Side-chain chemistry at the interface of an antibody Fv and a NIPSNAP domain

The target is a NIPSNAP domain-containing protein from Aneurinibacillus. The site considered here spans two helical stretches and their neighbouring loops, where charged side chains lie among hydrophobic ones. The binder is an antibody Fv, and its heavy chain (HC) and light chain (LC) are each numbered sequentially. Residues marked HC or LC belong to the binder, and all others to the target.

Target sequence: MNWIQVFAEYKIIPEKRGEYLQKIKDIAIAMEKIGARNFVLQEGVDQPGLFVEMFHVPTVEAYRKIKRKRCEETGTSGGFWQSINDCIVAGTNRLNMWAFAPVDIDGSGE

Starting design: VH: EVQLVESGGGLVQPKGSLKLSCAASGFDLSDYFMNWVRQAPGKGLEWVARILTESRSYVTYYADSVKDRFTISRDDSQSMLYLQMNNLKTEDTAMYYCVRIDSDYWGQGTSVTVSS VL: DIQMTQSPASLSASVGETVTITCRASGNAGDEVAWFQQKQGKSPQLLVYNAKYLEDGVPSRFSGSGSGTQYSLKINSLQPEDFGSYYCQHDSLTFYTFGGGTKLEIK

Backbone model:
């Protein structure tokens, strides 16, 4: 099985950490609705408040739907998928997401 | 290609029982939350039940109209989704659809008629 | 639970016309709204997800819009194959909620 690994990175406003942690739980469940698995949330040791989401999706299409939902600009505040945006430190690249496919380095991939 | 194929519908008397099946192919069922949705003759769509994945401990949710009478279950190793329907009522008469989460794939449906 | 109130319940229109179907949510749906088309005797087909995104293969004459509590599906340049029923749907983390449906009849 060639799972796509997805990575999302952003910095959280310190005063909104508690609010963020509650909201990201709901977003993780919602991503599982469309095939995401193995969600892990980590915080930078060298940069407190920098959070990294890591999870897997089964297809590039699933990744594109999640990225569209999470990262595309909307005309409204308050959309579910943008519910953590008020917790993210303002600026360019506030929410970054990209995906990686496995690479067979020993000819063992089938 | 993704396919969902329901079966097990039929004619049943009130207070009877029936078990619906949904065979999934073209995707790994274990990756997805799954739903049953029904449609009474000439009526709109009504959600019936949802079952989550193993990572969410197979948690289930039910519409109030079927709670305690219907049980959704799954067998990921066989790529099957089930709906056990007990104590059936005439109001349960409908076409029943197996639906993958986010509603991008629906089966063709299986017909259940509850009549005396 | 958020309830979806869909209008109109039925609609007649001629080929080439533009029609709009609306749904009102009883609370903020968070743009978690989808639109489905169901042709007579067939399973529903997804047209729009997340309020505004067209599912792959759906003709560009369909569009979705709205936010918060009000959502719309627009069909430009109505074609004979657009006859059927349309449903809006809100997906919460636990439940689906469907609108009552709109039957679109082509004159």

However plausible, the structures and binding effects described here are computed predictions, not measurements.

As a variant of the starting design, LC aspartate 91 to glutamate is predicted to be a weaker binder. The edit keeps the negative charge in CDR-L3 and lengthens the side chain by one methylene group. Neither design can be placed reliably on the target, so contacts cannot explain the difference.

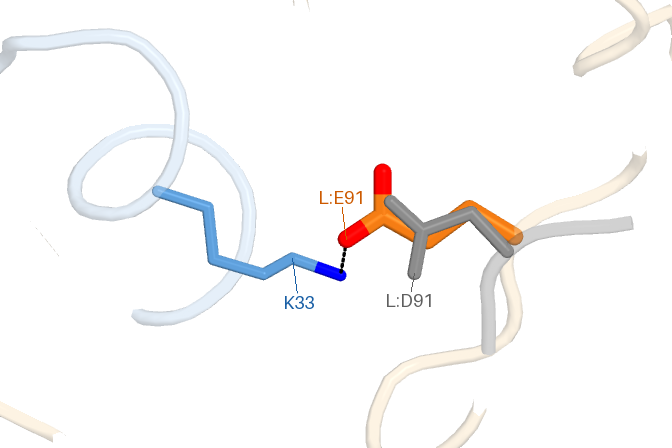
LC aspartate 91 to glutamate near target Lys33, with the old side chain in gray, the new one in orange and the target in blue. The close-ups each come from a single predicted structure, whose polar contacts are dashed; only those that persist from model to model count as bonds in the text.

If we instead introduce LC tyrosine 53 to phenylalanine, we see tighter predicted binding. Without the hydroxyl at this CDR-L2 position, the modelled complex takes on a defined arrangement, with the ring against Arg68 and Glu72. The aliphatic stems of these charged residues may suit a plain aromatic surface. The edit is carried forward.

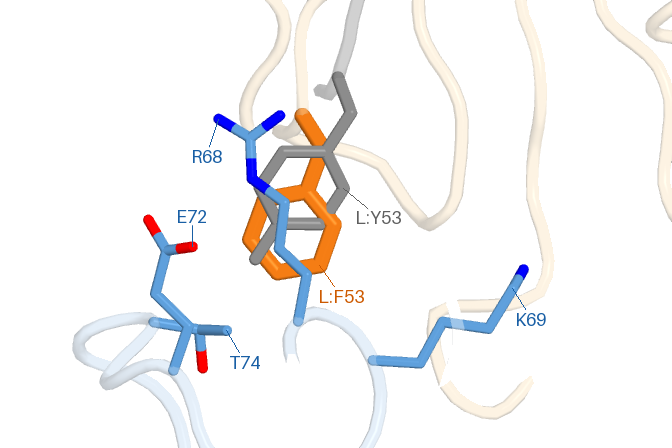
LC tyrosine 53 to phenylalanine, with target Arg68, Lys69, Glu72 and Thr74.

With LC alanine 51 to valine, predicted binding is up on the best design so far. Alanine makes no lasting contact from this CDR-L2 position, whereas valine grazes Thr76. Nearby, LC Gly30 gives up a backbone hydrogen bond with Phe80, while LC Asp31 settles against Phe80 and hydrogen-bonds to the backbone of Phe80 and Trp81. The added bulk may therefore act indirectly, by adjusting how CDR-L1 meets the target loop. This edit is also kept.

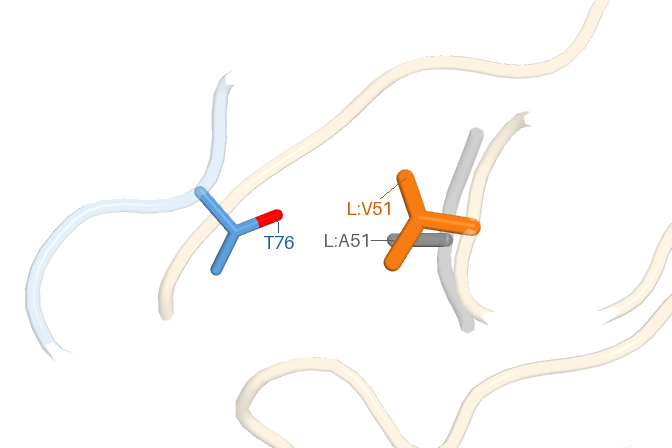
LC alanine 51 to valine, with target Thr76.

LC glycine 30 to glutamine is likely a wash for predicted binding. Where glycine only brushes Thr76, glutamine rests on Phe80 and makes a backbone hydrogen bond with it, and LC Tyr49 gains contact with Lys69. However, the CDR-L1 neighbour LC Asp31 loses its packing against Phe80 and both hydrogen bonds to the loop. The gains and losses appear to cancel, and glycine stays.

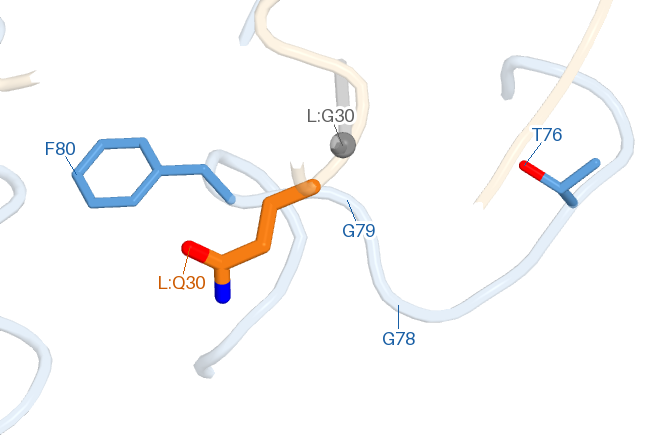
LC glycine 30 to glutamine, with target Thr76, Gly78, Gly79 and Phe80.

As a variant of the best design so far, HC arginine 56 to isoleucine is predicted to be a far weaker binder. This CDR-H2 arginine lies against Ile29 and Glu32 and forms a salt bridge with the latter. Short, branched and uncharged, isoleucine cannot supply that bridge, and the variant has no reliable placement on the target. It is set aside.

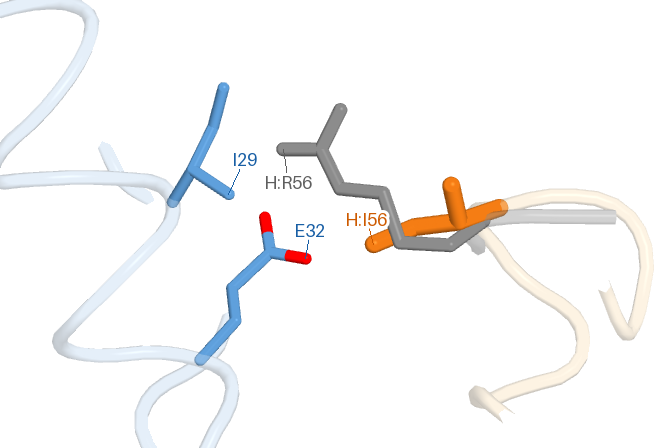
HC arginine 56 to isoleucine, with the variant laid onto the earlier design's pose beside target Ile29 and Glu32.

If we introduce LC phenylalanine 53 to arginine, we see looser modelled binding. The ring's packing against Arg68, Glu72 and Thr74 gives way to a salt bridge with Glu73, and the new positive charge sits close to Arg68. LC Asp31 and LC Glu32 gain salt bridges with Lys69, but HC Tyr32 and HC Asp102 lose contact with Ile34. Lost packing and repulsion plausibly outweigh the new ion pairs, so phenylalanine remains.

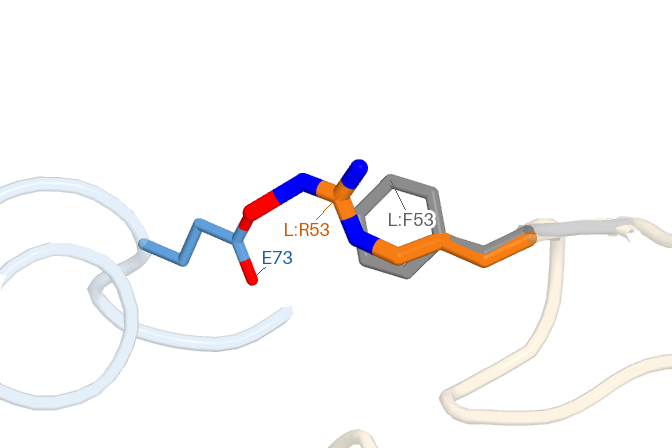
LC phenylalanine 53 to arginine, with the old binder laid onto the new pose beside target Glu73.

With HC arginine 56 to lysine, predicted binding is sharply down. Lysine keeps the salt bridge with Glu32 and the contact with Ile29, but no longer lies along Glu32. Elsewhere, the LC Asp91 backbone gains a hydrogen bond to Lys33, while packing contacts with Ile34, Phe80 and Trp81 are lost. Positive charge alone seems insufficient here, and the edit is dropped.

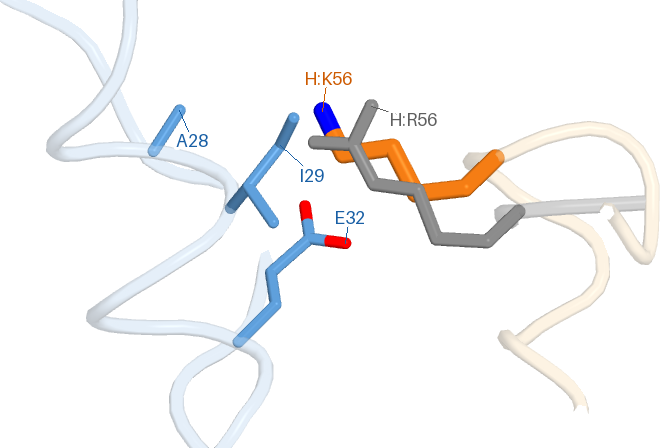
HC arginine 56 to lysine, with target Ala28, Ile29 and Glu32.

LC valine 51 to glycine is predicted to be a setback. The light touch on Thr76 disappears, LC Asp31 loses its hold on Phe80 and the Trp81 backbone, and LC Gly30 regains its bond with Phe80. New contacts from HC Ile101 to Ile34 and LC Lys52 to Thr74 do not compensate. This reversal supports an indirect role for valine, which is retained.

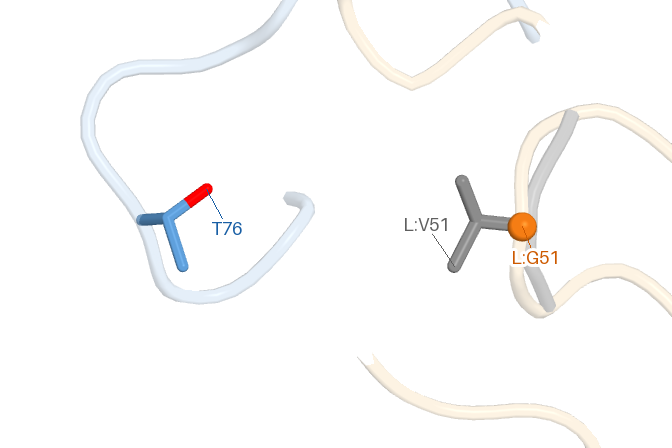
LC valine 51 to glycine, with target Thr76.

The variant carrying LC phenylalanine 53 to lysine is computed to be a far weaker binder than the best design so far. Lysine still lies against Arg68 and hydrogen-bonds to the backbone of Arg68, Lys69 and Glu72, but lacks the ring's packing with Glu72 and Thr74. Although CDR-L1 finds new partners, packing contacts with Ile34, Phe80 and Trp81 are lost. Polar bonds again seem a poor exchange for the aromatic ring, and the variant is discarded.

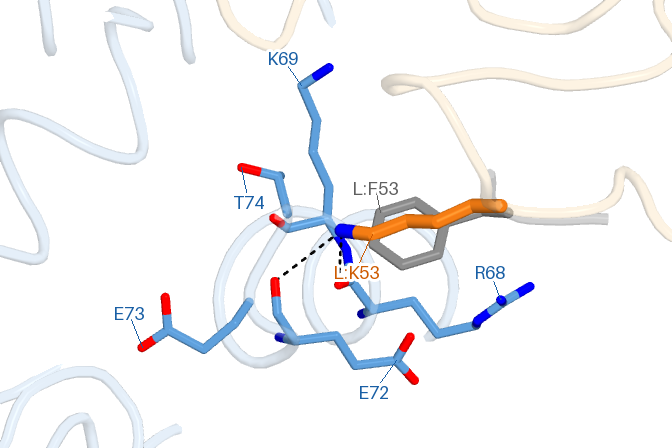
LC phenylalanine 53 to lysine, with target Arg68, Lys69, Glu72, Glu73 and Thr74.

If we introduce HC arginine 56 to tryptophan, the prediction is looser binding. The indole spreads over Lys25, Ala28, Ile29 and Glu32, and a hydrogen bond to Glu32 replaces the salt bridge. Despite some gains elsewhere, HC Tyr32 loses Ile34, and LC Asp31 loses Gly79 and its bond to Phe80. Broad packing may explain why tryptophan costs less than lysine or isoleucine, but arginine stays.

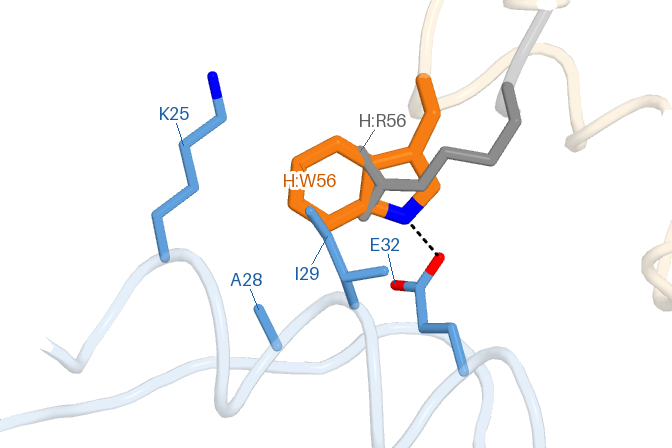
HC arginine 56 to tryptophan, with target Lys25, Ala28, Ile29 and Glu32.

With LC aspartate 91 to glutamine, computed binding is down on the best design so far. Aspartate forms a salt bridge with Lys33, whereas the neutral amide merely rests against it. Contacts appear at Ile29 and Ser77, but others are lost at Ile34, Phe80 and Trp81. Since glutamate also fares worse in the starting design, both charge and short reach probably matter, and aspartate is kept.

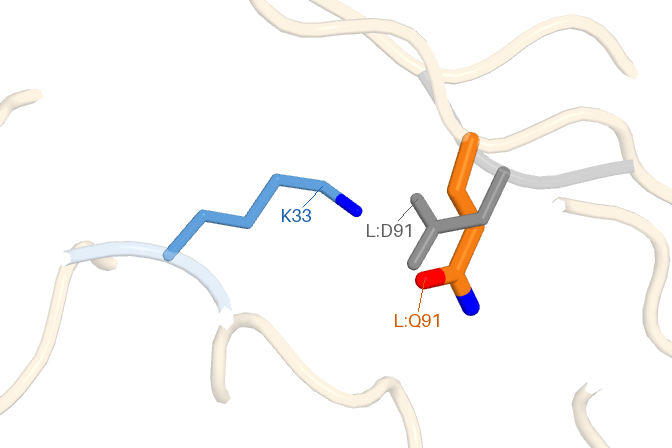
LC aspartate 91 to glutamine, with target Lys33.

HC arginine 56 to asparagine is expected to be a major setback. The small neutral amide probably cannot span Ile29 and Glu32 as arginine does, though the modelled complex is too uncertain for new contacts to be assigned. The edit is not kept.

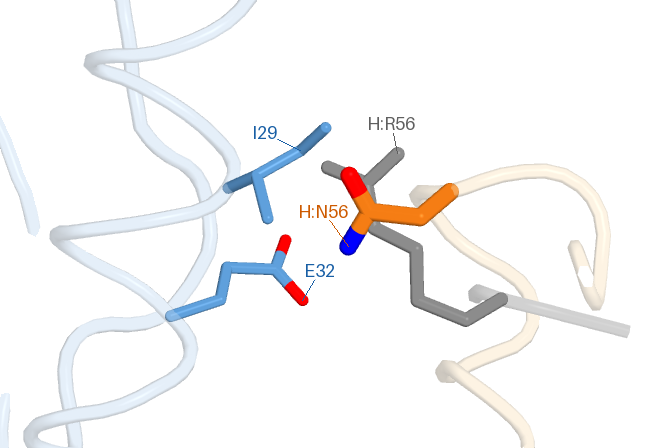
HC arginine 56 to asparagine, with target Ile29 and Glu32.

As a variant of the best design so far, HC glutamate 54 to lysine is predicted to bind about equally well. Neither side chain makes steady contact from this CDR-H2 position, which may be why the charge reversal is tolerated. A close approach between the like charges of LC Glu55 and target Glu61 disappears without evident benefit. Glutamate is left in place.

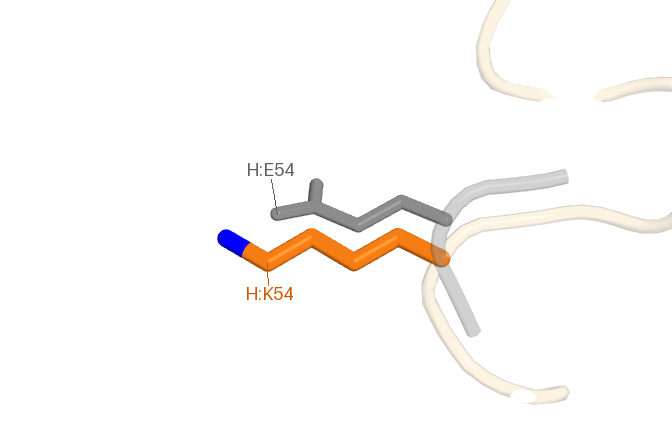
HC glutamate 54 to lysine, with no target residue close enough to be drawn.

If we introduce HC isoleucine 101 to glycine, we see far tighter predicted binding. Direct contact from this CDR-H3 position changes little: isoleucine grazes Ile34, and glycine grazes Lys33 and Ile34. In CDR-H1, however, HC Asp31 now meets Pro58 and HC Phe33 meets Ile29, while LC Glu55 no longer lies close to target Glu61. Removing a branched side chain may free the backbone or let the heavy chain sit closer, although the contacts only partly explain so large a gain. The edit is carried forward.

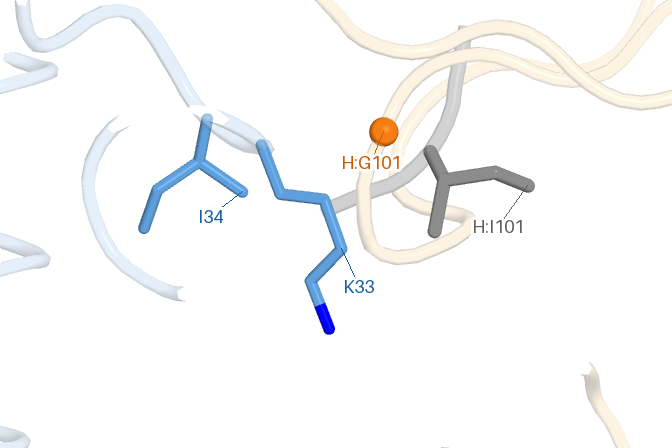
HC isoleucine 101 to glycine, with target Lys33 and Ile34.

With LC aspartate 31 to tyrosine, predicted binding is down. Aspartate fits against Gly79, Phe80 and Trp81 and hydrogen-bonds to the backbone of the last two, whereas tyrosine lies only against Thr74. Among other shifts, HC Asp102 moves its salt bridge from Lys69 to Lys65, LC Glu32 loses its packing with Trp81, and LC Leu93 leaves Ile29. The loop appears to prefer a compact hydrogen-bond acceptor, and the edit is dropped.

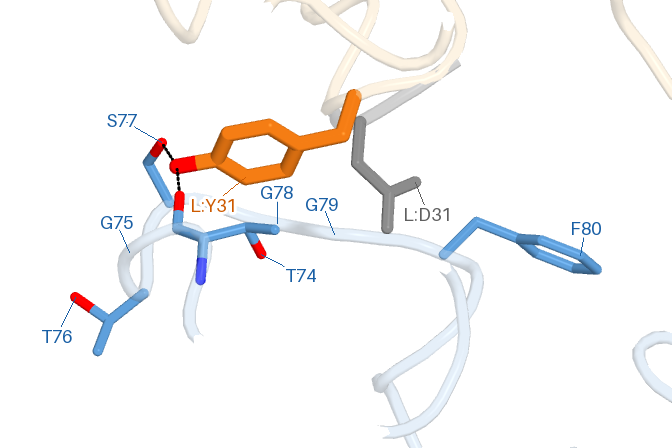
LC aspartate 31 to tyrosine, with the target loop from Thr74 to Phe80.

The best design overall combines LC tyrosine 53 to phenylalanine, LC alanine 51 to valine and HC isoleucine 101 to glycine. It is predicted to bind far better than the starting design, and its interface is modelled with confidence.

Final design: VH: EVQLVESGGGLVQPKGSLKLSCAASGFDLSDYFMNWVRQAPGKGLEWVARILTESRSYVTYYADSVKDRFTISRDDSQSMLYLQMNNLKTEDTAMYYCVRGDSDYWGQGTSVTVSS VL: DIQMTQSPASLSASVGETVTITCRASGNAGDEVAWFQQKQGKSPQLLVYNVKFLEDGVPSRFSGSGSGTQYSLKINSLQPEDFGSYYCQHDSLTFYTFGGGTKLEIK

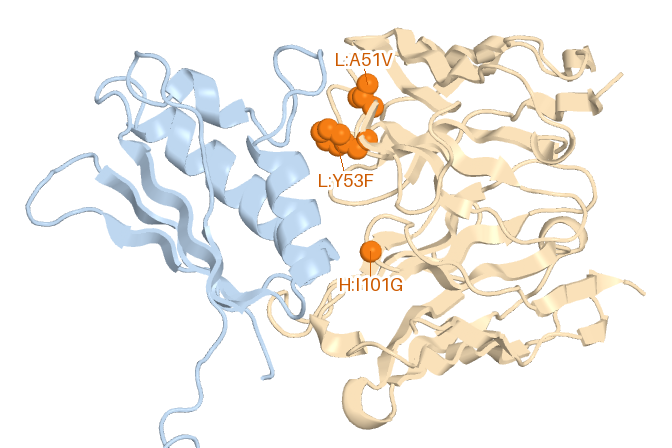
The whole final complex, with the target in pale blue, the binder in pale orange and the side chains that differ from the start as orange spheres.

Against this target, the predictions favor arginine at HC 56, combining packing on Ile29 with a salt bridge to Glu32, and a plain aromatic ring at LC 53, against Arg68, Glu72 and Thr74. They favor short acidic side chains at LC 91, facing Lys33, and at LC 31, facing the backbone of Phe80 and Trp81. Valine at LC 51 and glycine at HC 101 hardly touch the target, but seem to help other residues engage it. The final model also places HC Tyr32 and HC Phe33 over the stretch from Ile29 to Gly35, and pairs acidic binder residues with Arg37, Lys65 and Lys69, though no edit tests these contacts directly. The predictions argue against positive charge at LC 53, a bulky ring at LC 31, a longer side chain at LC 91, removing the side chain at LC 51, and replacing HC Arg56, even with lysine.